A nanobody for CutA, one mutation at a time

A tyrosine sits in a loop of the bacterial divalent-cation tolerance protein CutA, with a serine on one side and a glutamine on the other. An aromatic ring flanked by small and polar neighbors offers a binder several kinds of contact at once, and this loop is the center of the site discussed here. The binder is a nanobody, a single antibody domain that reaches its target mainly through three loops, CDR1, CDR2 and CDR3. Every structure and every binding effect below is computed, plausible perhaps, but not measured.

Target, CutA: MSETSNTNSIVVLVTIGSADEAATLAKTLVDEKLAACCNVIEKIRSIYRWEGKVCDEGETLLMIKAIAHNYDKLEKRIKELHSYQVPEIIAIDITRGFPPYLAWLKENSQP
Starting nanobody: EVQLVESGGGLVQAGGSLRLSCVASGIILGDGAQAWYRQPPGNERDWVATIKNEYTLYADSVKGRFTVSRDNAKNTLYLQMNSLEPEDTATYYCWDNLHKIWGQGTLVTVSS

Residues are numbered sequentially along each chain, not by an antibody numbering scheme. The tyrosine is Tyr84 of the target, between Ser83 and Gln85. In the starting model, the binder's Trp95 and Asn97, both in CDR3, lie against this loop. Lys52 in CDR2 hydrogen-bonds to the target's backbone at Lys79, His82 and Tyr84. Off to one side, the binder's framework residue Trp47 covers Asp20, Glu21 and Thr24 on a target helix, and Asp60 forms a salt bridge with the target's Lys27.

Each round tests one or two mutations on the template, the best design up to that point. If the prediction improves, the mutations stay and the template changes; otherwise they are dropped.

Round 1. The mutations are Lys52His and Tyr55Lys, both in CDR2. Lys52 makes the three backbone hydrogen bonds just described and also lies against Lys79 and Gln85 of the target. Tyr55 touches Glu80 and hydrogen-bonds to it. Together the changes are predicted to weaken binding severely, and the template stays as it is. The model finds no reliable placement for either new side chain, so there are no new contacts to read. One possible reason is that histidine is shorter than lysine and cannot replace its reach, but the pair cannot be separated.

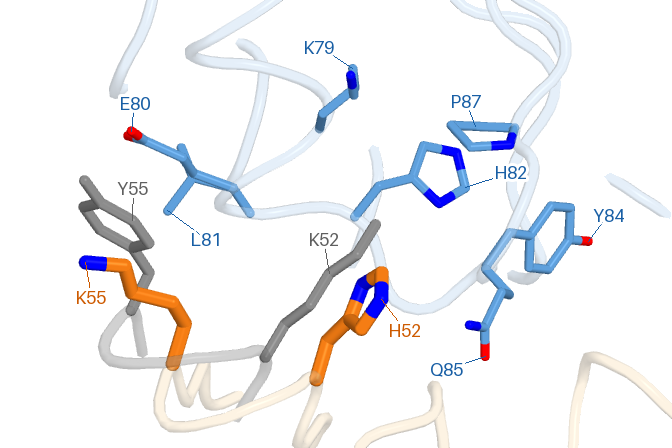
Lys52His and Tyr55Lys near Lys79, Glu80, His82, Tyr84 and Gln85 of the target, with the old side chains in gray, the new ones in orange and the target in blue. Dashes in these pictures mark polar contacts in a single prediction; only those that persist from model to model count as bonds in the text.

Round 2. Two more CDR2 positions change, through Thr50Ser and Leu57Pro. Thr50 rests on the target's Ser83, while Leu57 sits against Thr24 and Leu81, where two target helices come within reach. Predicted affinity decreases, so both mutations are discarded. Again the modelled pose is too uncertain to show what the new residues do. Serine is a modest change from threonine, whereas proline restricts the backbone and may disturb the loop; that is an inference, since the two were tested together.

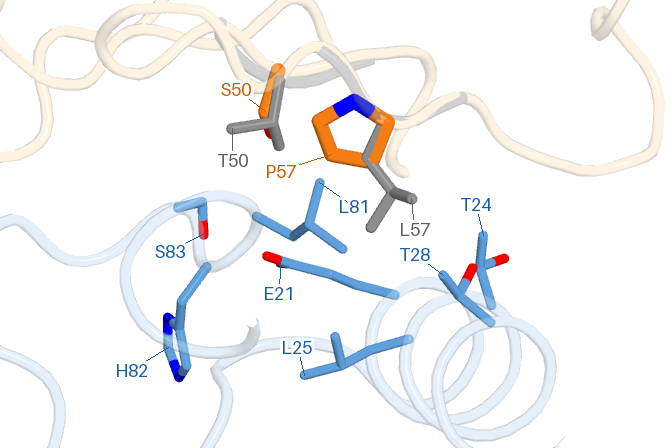
Thr50Ser and Leu57Pro laid onto the earlier design's pose, near Thr24, Leu25, Leu81 and Ser83 of the target.

Round 3. Ala33Tyr in CDR1 is paired with Leu57Gln in CDR2. Ala33 is small, touches Ser83 and uses its own backbone to hydrogen-bond with Gln85 of the target. Leu57 still has its greasy contacts with Thr24 and Leu81. This combination is expected to hurt a great deal, and the template is unchanged. Neither new residue has a trustworthy position in the model. Tyrosine may be too bulky for a spot that alanine fills, and glutamine is more polar than its largely nonpolar surroundings would suit, but either could be responsible.

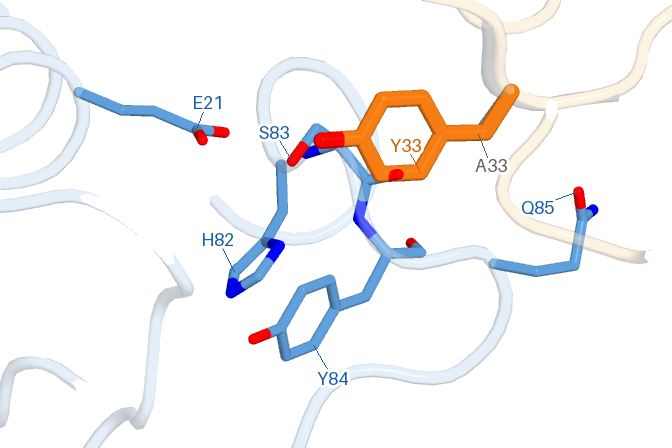
Ala33Tyr laid onto the earlier design's pose, near His82, Ser83, Tyr84 and Gln85 of the target.

Round 4. The mutations are Thr50His and Tyr55Phe. Thr50 touches only Ser83, and Tyr55 meets Glu80 through both contact and a hydrogen bond. The pair is predicted to strengthen binding, and both changes join the template. His50 now reaches Glu21, His82 and Ser83 and hydrogen-bonds to the target's backbone at Leu81. Phe55 keeps its contact with Glu80 but, lacking a hydroxyl, gives up the hydrogen bond. Lys52 loses its contacts with the side chains of Lys79 and Gln85. The larger, polar histidine probably accounts for some of the gain, though phenylalanine's share is unknown.

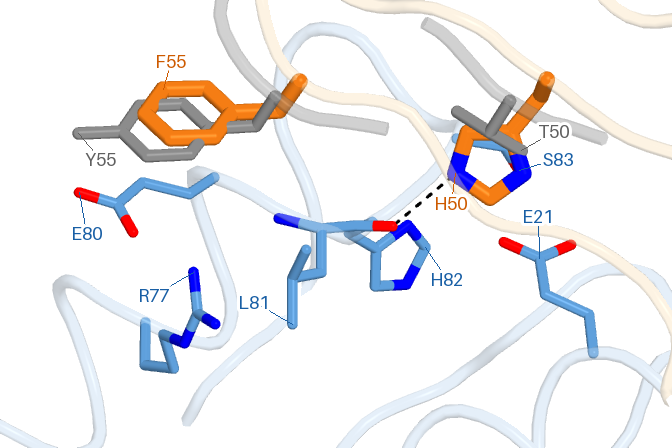
Thr50His and Tyr55Phe near Glu21, Glu80, Leu81, His82 and Ser83 of the target.

Round 5. A single CDR1 mutation, Gly32Ile, adds a bulky nonpolar side chain where there was none. Gly32 comes only marginally close to the target's Gln85. The change is predicted to be helpful, so Ile32 enters the template. Yet Ile32 itself makes no more of Gln85 than glycine did. The visible difference is in CDR3, where the binder's Leu98 now rests against Gln85. That contact may contribute, but the model does not show how residue 32 would bring it about.

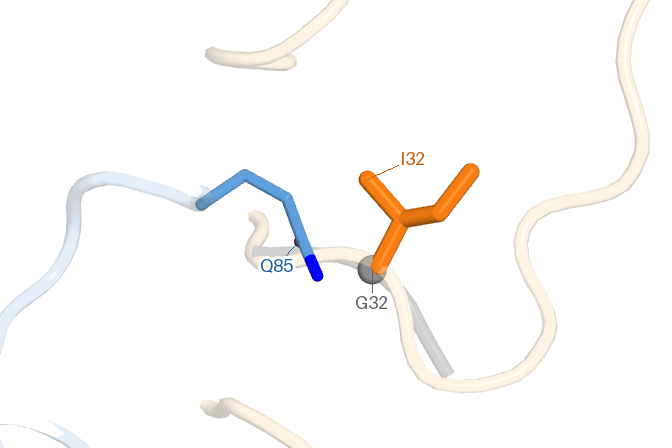
Gly32Ile near Gln85 of the target.

Round 6. Thr56Tyr in CDR2 comes with Asn97Arg in CDR3. Thr56 has only a slight contact with Leu81. Asn97 lies against Tyr84, and its side chain hydrogen-bonds to the backbone of Gln85. Predicted affinity decreases, and the template keeps Thr56 and Asn97. Tyr56 gains nothing obvious, while Arg97 still touches Tyr84 and forms a salt bridge with Glu59 of the target. Elsewhere, Lys100 pairs with Glu57 and Leu57 meets Leu25. Against that, residue 97 loses its hydrogen bond to Gln85, as does the backbone of Ala33, and Leu98 moves off Gln85. The added charge pairs may not repay those losses.

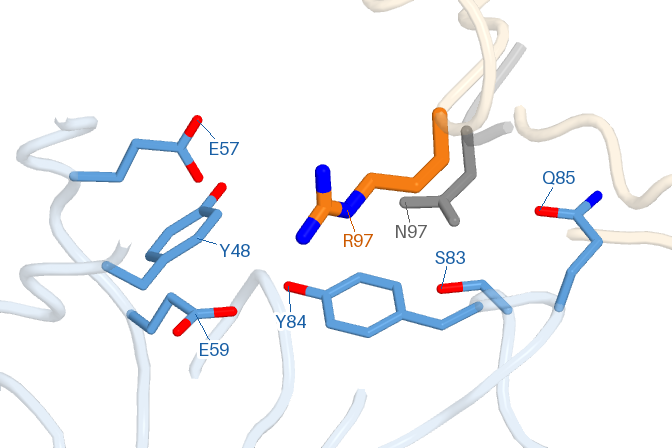
Asn97Arg near Glu57, Glu59, Tyr84 and Gln85 of the target.

Round 7. Two side chains are cut back to glycine: Ala33Gly in CDR1 and Lys100Gly in CDR3. Ala33 touches Ser83 and bonds to Gln85 through its backbone; Lys100 lies along the target's Trp50. Together these mutations are predicted to be harmful, and neither is kept. Both glycines lack steady contact with CutA. Asn97 picks up contact with Gln85, but Leu98 loses its own. Having no side chain, glycine cannot replace what alanine and lysine offered, which is a likely reason, though not one that divides the blame.

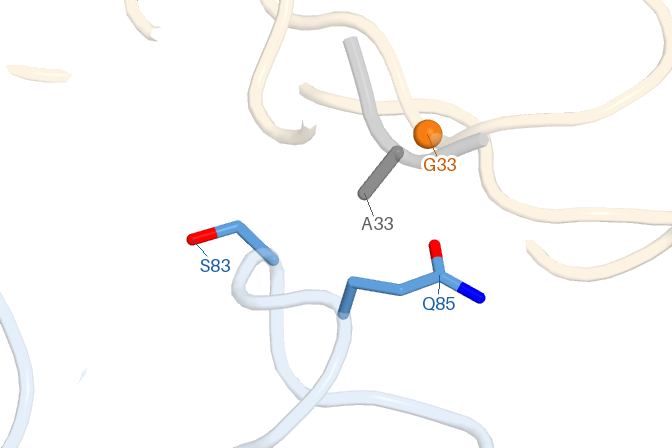
Ala33Gly near Ser83 and Gln85 of the target.

Round 8. Lys52Asp and Thr56Gly both alter CDR2. Lys52 holds its hydrogen bonds to the backbone of Lys79, His82 and Tyr84, and Thr56 just grazes Leu81. Binding is predicted to weaken severely, so the template stands. The model gives no dependable view of either replacement. Aspartate is shorter than lysine and carries the opposite charge, so it probably cannot do the same job; Thr56Gly may add to the damage.

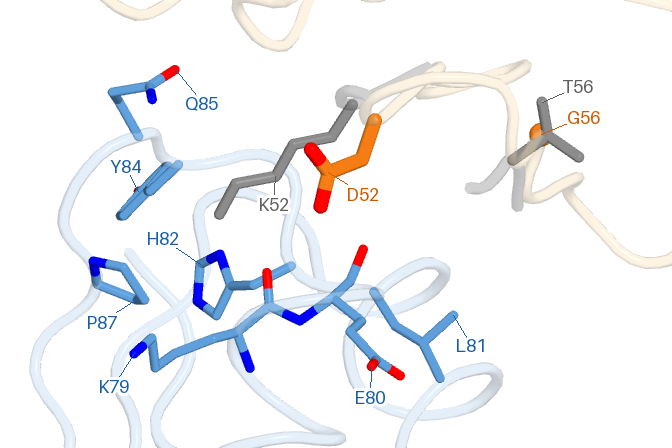
Lys52Asp and Thr56Gly laid onto the earlier design's pose, near Lys79, Leu81, His82 and Tyr84 of the target.

Round 9. Leu57Met is tested alone. In the current template, Leu57 touches Thr24 of the target. The mutation is predicted to strengthen binding, and Met57 is carried forward. It contacts Thr24, Leu25 and Leu81, a broader nonpolar patch than leucine covers. Methionine's side chain is long, flexible and still greasy, which plausibly lets it serve all three.

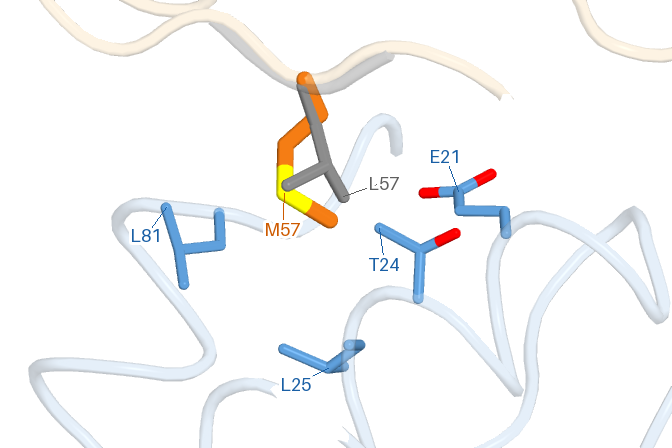
Leu57Met near Glu21, Thr24, Leu25 and Leu81 of the target.

Round 10. Asp31Trp replaces a small acidic residue in CDR1 with a large aromatic one. Asp31 sits at the fringe, with no more than a faint contact to Gln85. The swap is expected to hurt, and Asp31 is retained. Trp31 has the same faint contact with Gln85, so its extra size buys no visible interaction. The contacts do not explain the loss.

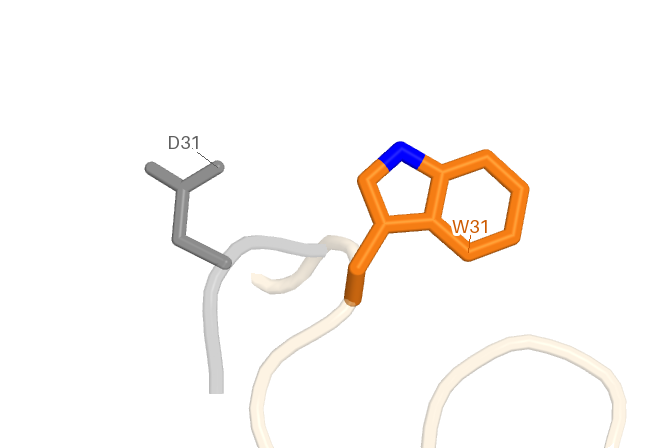
Asp31Trp, with no target residue close enough to be drawn.

Round 11. Lys52Arg and Lys100Arg each exchange one positive residue for another. Lys52 supplies the three backbone hydrogen bonds in CDR2, and Lys100 rests on Trp50 from CDR3. Despite the conserved charge, predicted affinity decreases sharply, and both lysines remain. Arg52 bonds to the backbone of Lys79, Tyr84 and Gln85, giving up His82, and also touches Gln85. Arg100 has only a weak contact with Trp50. The backbone of Tyr58 gains a hydrogen bond to Thr24. Arginine's larger, differently shaped head may fit less well here, but the contacts alone do not explain so large a drop.

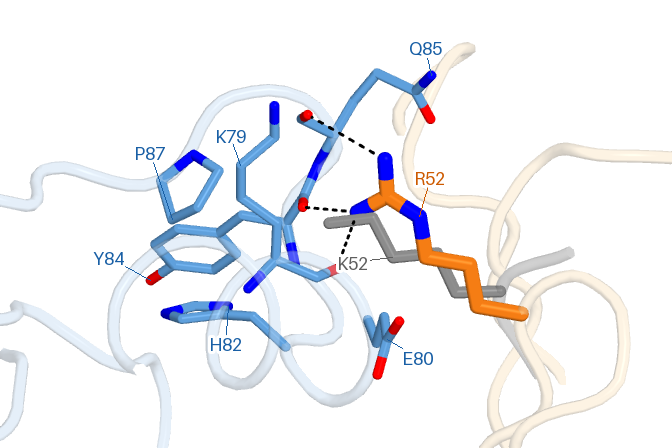
Lys52Arg near Lys79, His82, Tyr84 and Gln85 of the target.

Round 12. Ala59Gly removes a small side chain at the end of CDR2. Ala59 has no steady contact with the target. The mutation is predicted to be harmless, neither better nor worse in any clear way, and the template keeps alanine. Gly59 comes marginally near Thr24. With so little contact before or after, a neutral result is unsurprising.

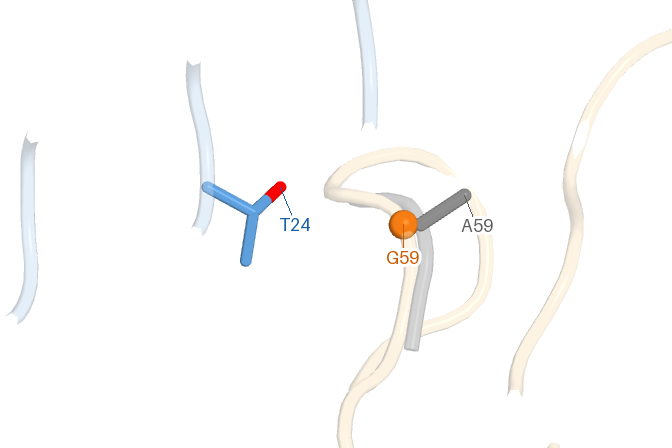
Ala59Gly near Thr24 of the target.

Round 13. Ile32Gly returns CDR1 to its starting residue, while His99Pro changes CDR3. Ile32 has just a slight contact with Gln85, and His99 has no steady contact at all. The pair is predicted to be helpful, and both mutations enter the template. Neither Gly32 nor Pro99 gains a meaningful contact of its own. Around them, Ala33 now touches Gln85 and Trp95 touches Ser83, while Lys100 loses Trp50. Proline's rigidity may help CDR3 hold a useful shape, but the round does not isolate it.

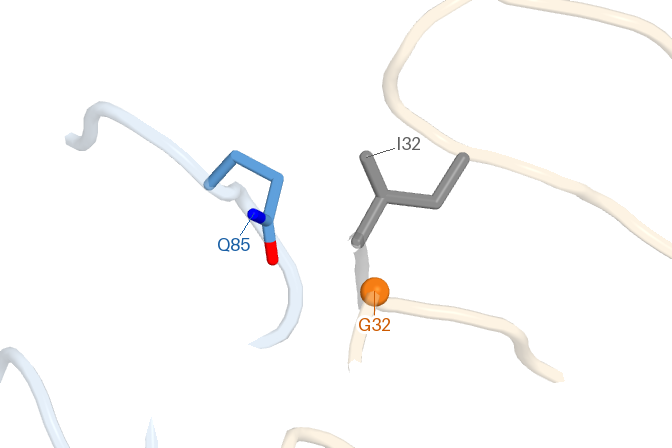
Ile32Gly near Gln85 of the target.

Round 14. Asn97Thr tests CDR3 on its own. Asn97 lies against Tyr84 and hydrogen-bonds to the backbone of Gln85. Predicted affinity decreases, and asparagine stays. Thr97 only skims Ser83, Tyr84 and Gln85, without the hydrogen bond. Ala33 also loses both its contact and its backbone bond to Gln85, and His50 loses His82. Threonine is polar too, but it lacks asparagine's amide, a likely reason the bond is not replaced.

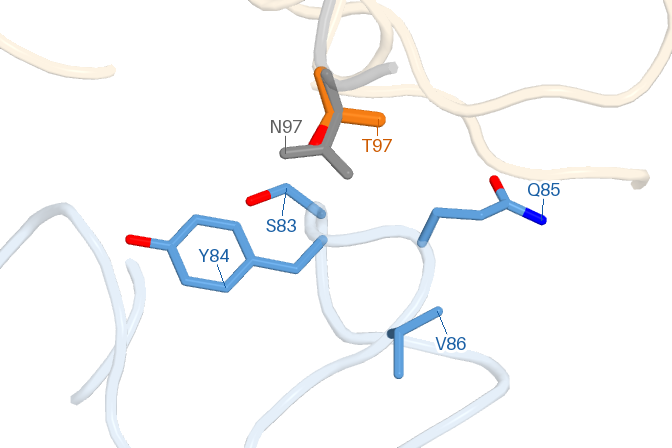
Asn97Thr near Ser83, Tyr84 and Gln85 of the target.

Round 15. Tyr58Gly strips a large aromatic side chain from CDR2. Tyr58 makes only a light contact with Thr24 of the target. The mutation is expected neither to help nor to hurt noticeably, so the template keeps tyrosine. Gly58 has the same light contact, and Ala33 loses its touch on Gln85. The tyrosine ring seems to contribute little here, since removing it costs so little.

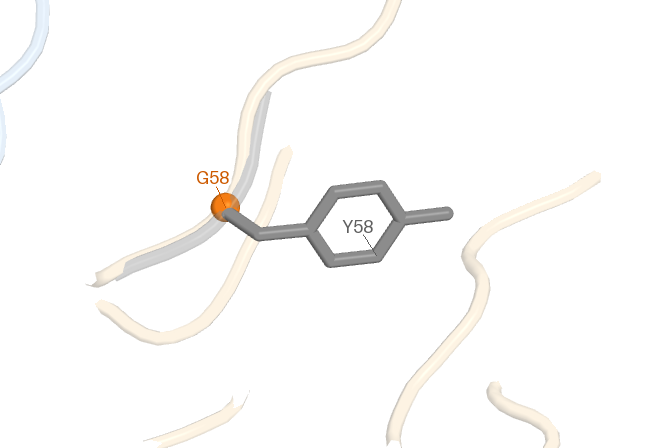
Tyr58Gly, with no target residue close enough to be drawn.

Round 16. Asn97Lys puts a long, positively charged side chain at the same CDR3 position. Asn97 still combines contact with Tyr84 and a hydrogen bond to Gln85's backbone. This change is predicted to weaken binding severely, and it is rejected. Lys97 keeps Tyr84 but loses the hydrogen bond. Ala33 loses both its interactions with Gln85, and Trp95 loses Ser83. Length and charge appear to be poor substitutes for asparagine's compact amide.

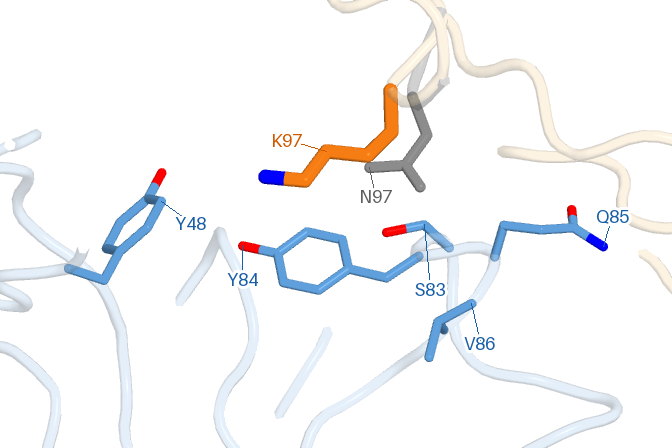
Asn97Lys near Tyr48, Ser83, Tyr84 and Gln85 of the target.

The best design is therefore the template from round 13. It differs from the start by Thr50His, Tyr55Phe, Leu57Met and His99Pro, and its predicted binding is far stronger than the starting design's. The modelled interface is only moderately confident.

Final nanobody: EVQLVESGGGLVQAGGSLRLSCVASGIILGDGAQAWYRQPPGNERDWVAHIKNEFTMYADSVKGRFTVSRDNAKNTLYLQMNSLEPEDTATYYCWDNLPKIWGQGTLVTVSS

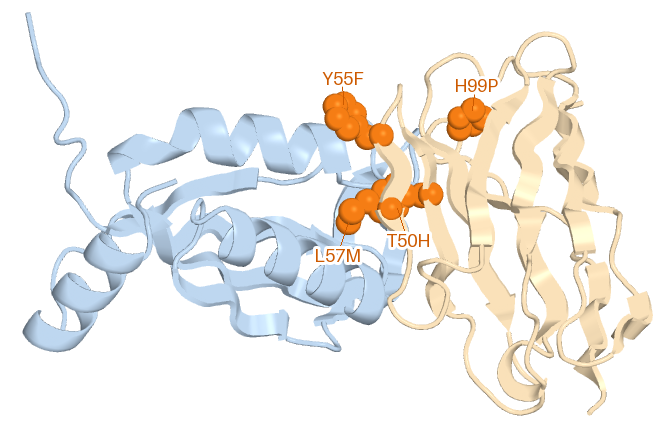
The whole final complex, with CutA in pale blue, the nanobody in pale orange and the side chains that differ from the start as orange spheres.

What does this target want from a binder? The predictions favor a compact amide at position 97, where asparagine meets Tyr84 and the backbone of Gln85. Threonine and lysine each fare worse there alone, and arginine does so alongside another change. They also favor lysine at 52, bonded to the backbone of Lys79, His82 and Tyr84. Histidine, aspartate and arginine all come with large losses, though always with a partner mutation.

Position 57 calls for a flexible, nonpolar side chain against Thr24, Leu25 and Leu81. Methionine improves on leucine by itself, while proline and glutamine appear only in weaker pairs. Histidine at 50 and phenylalanine at 55 are favored together, with neither credited alone. Small alanine at 33 looks suitable beside Gln85, since tyrosine and glycine both sit in losing pairs. Lysine at 100 is likewise best left alone on present evidence.

Proline at 99 is promising but unisolated, and position 32 gives no simple rule. Tryptophan at 31 is best avoided, while 58 and 59 appear tolerant of glycine. Overall, the predictions favor preserving the polar grip on the Tyr84 loop and improving the nonpolar fit beside it, rather than adding bulk or charge for its own sake.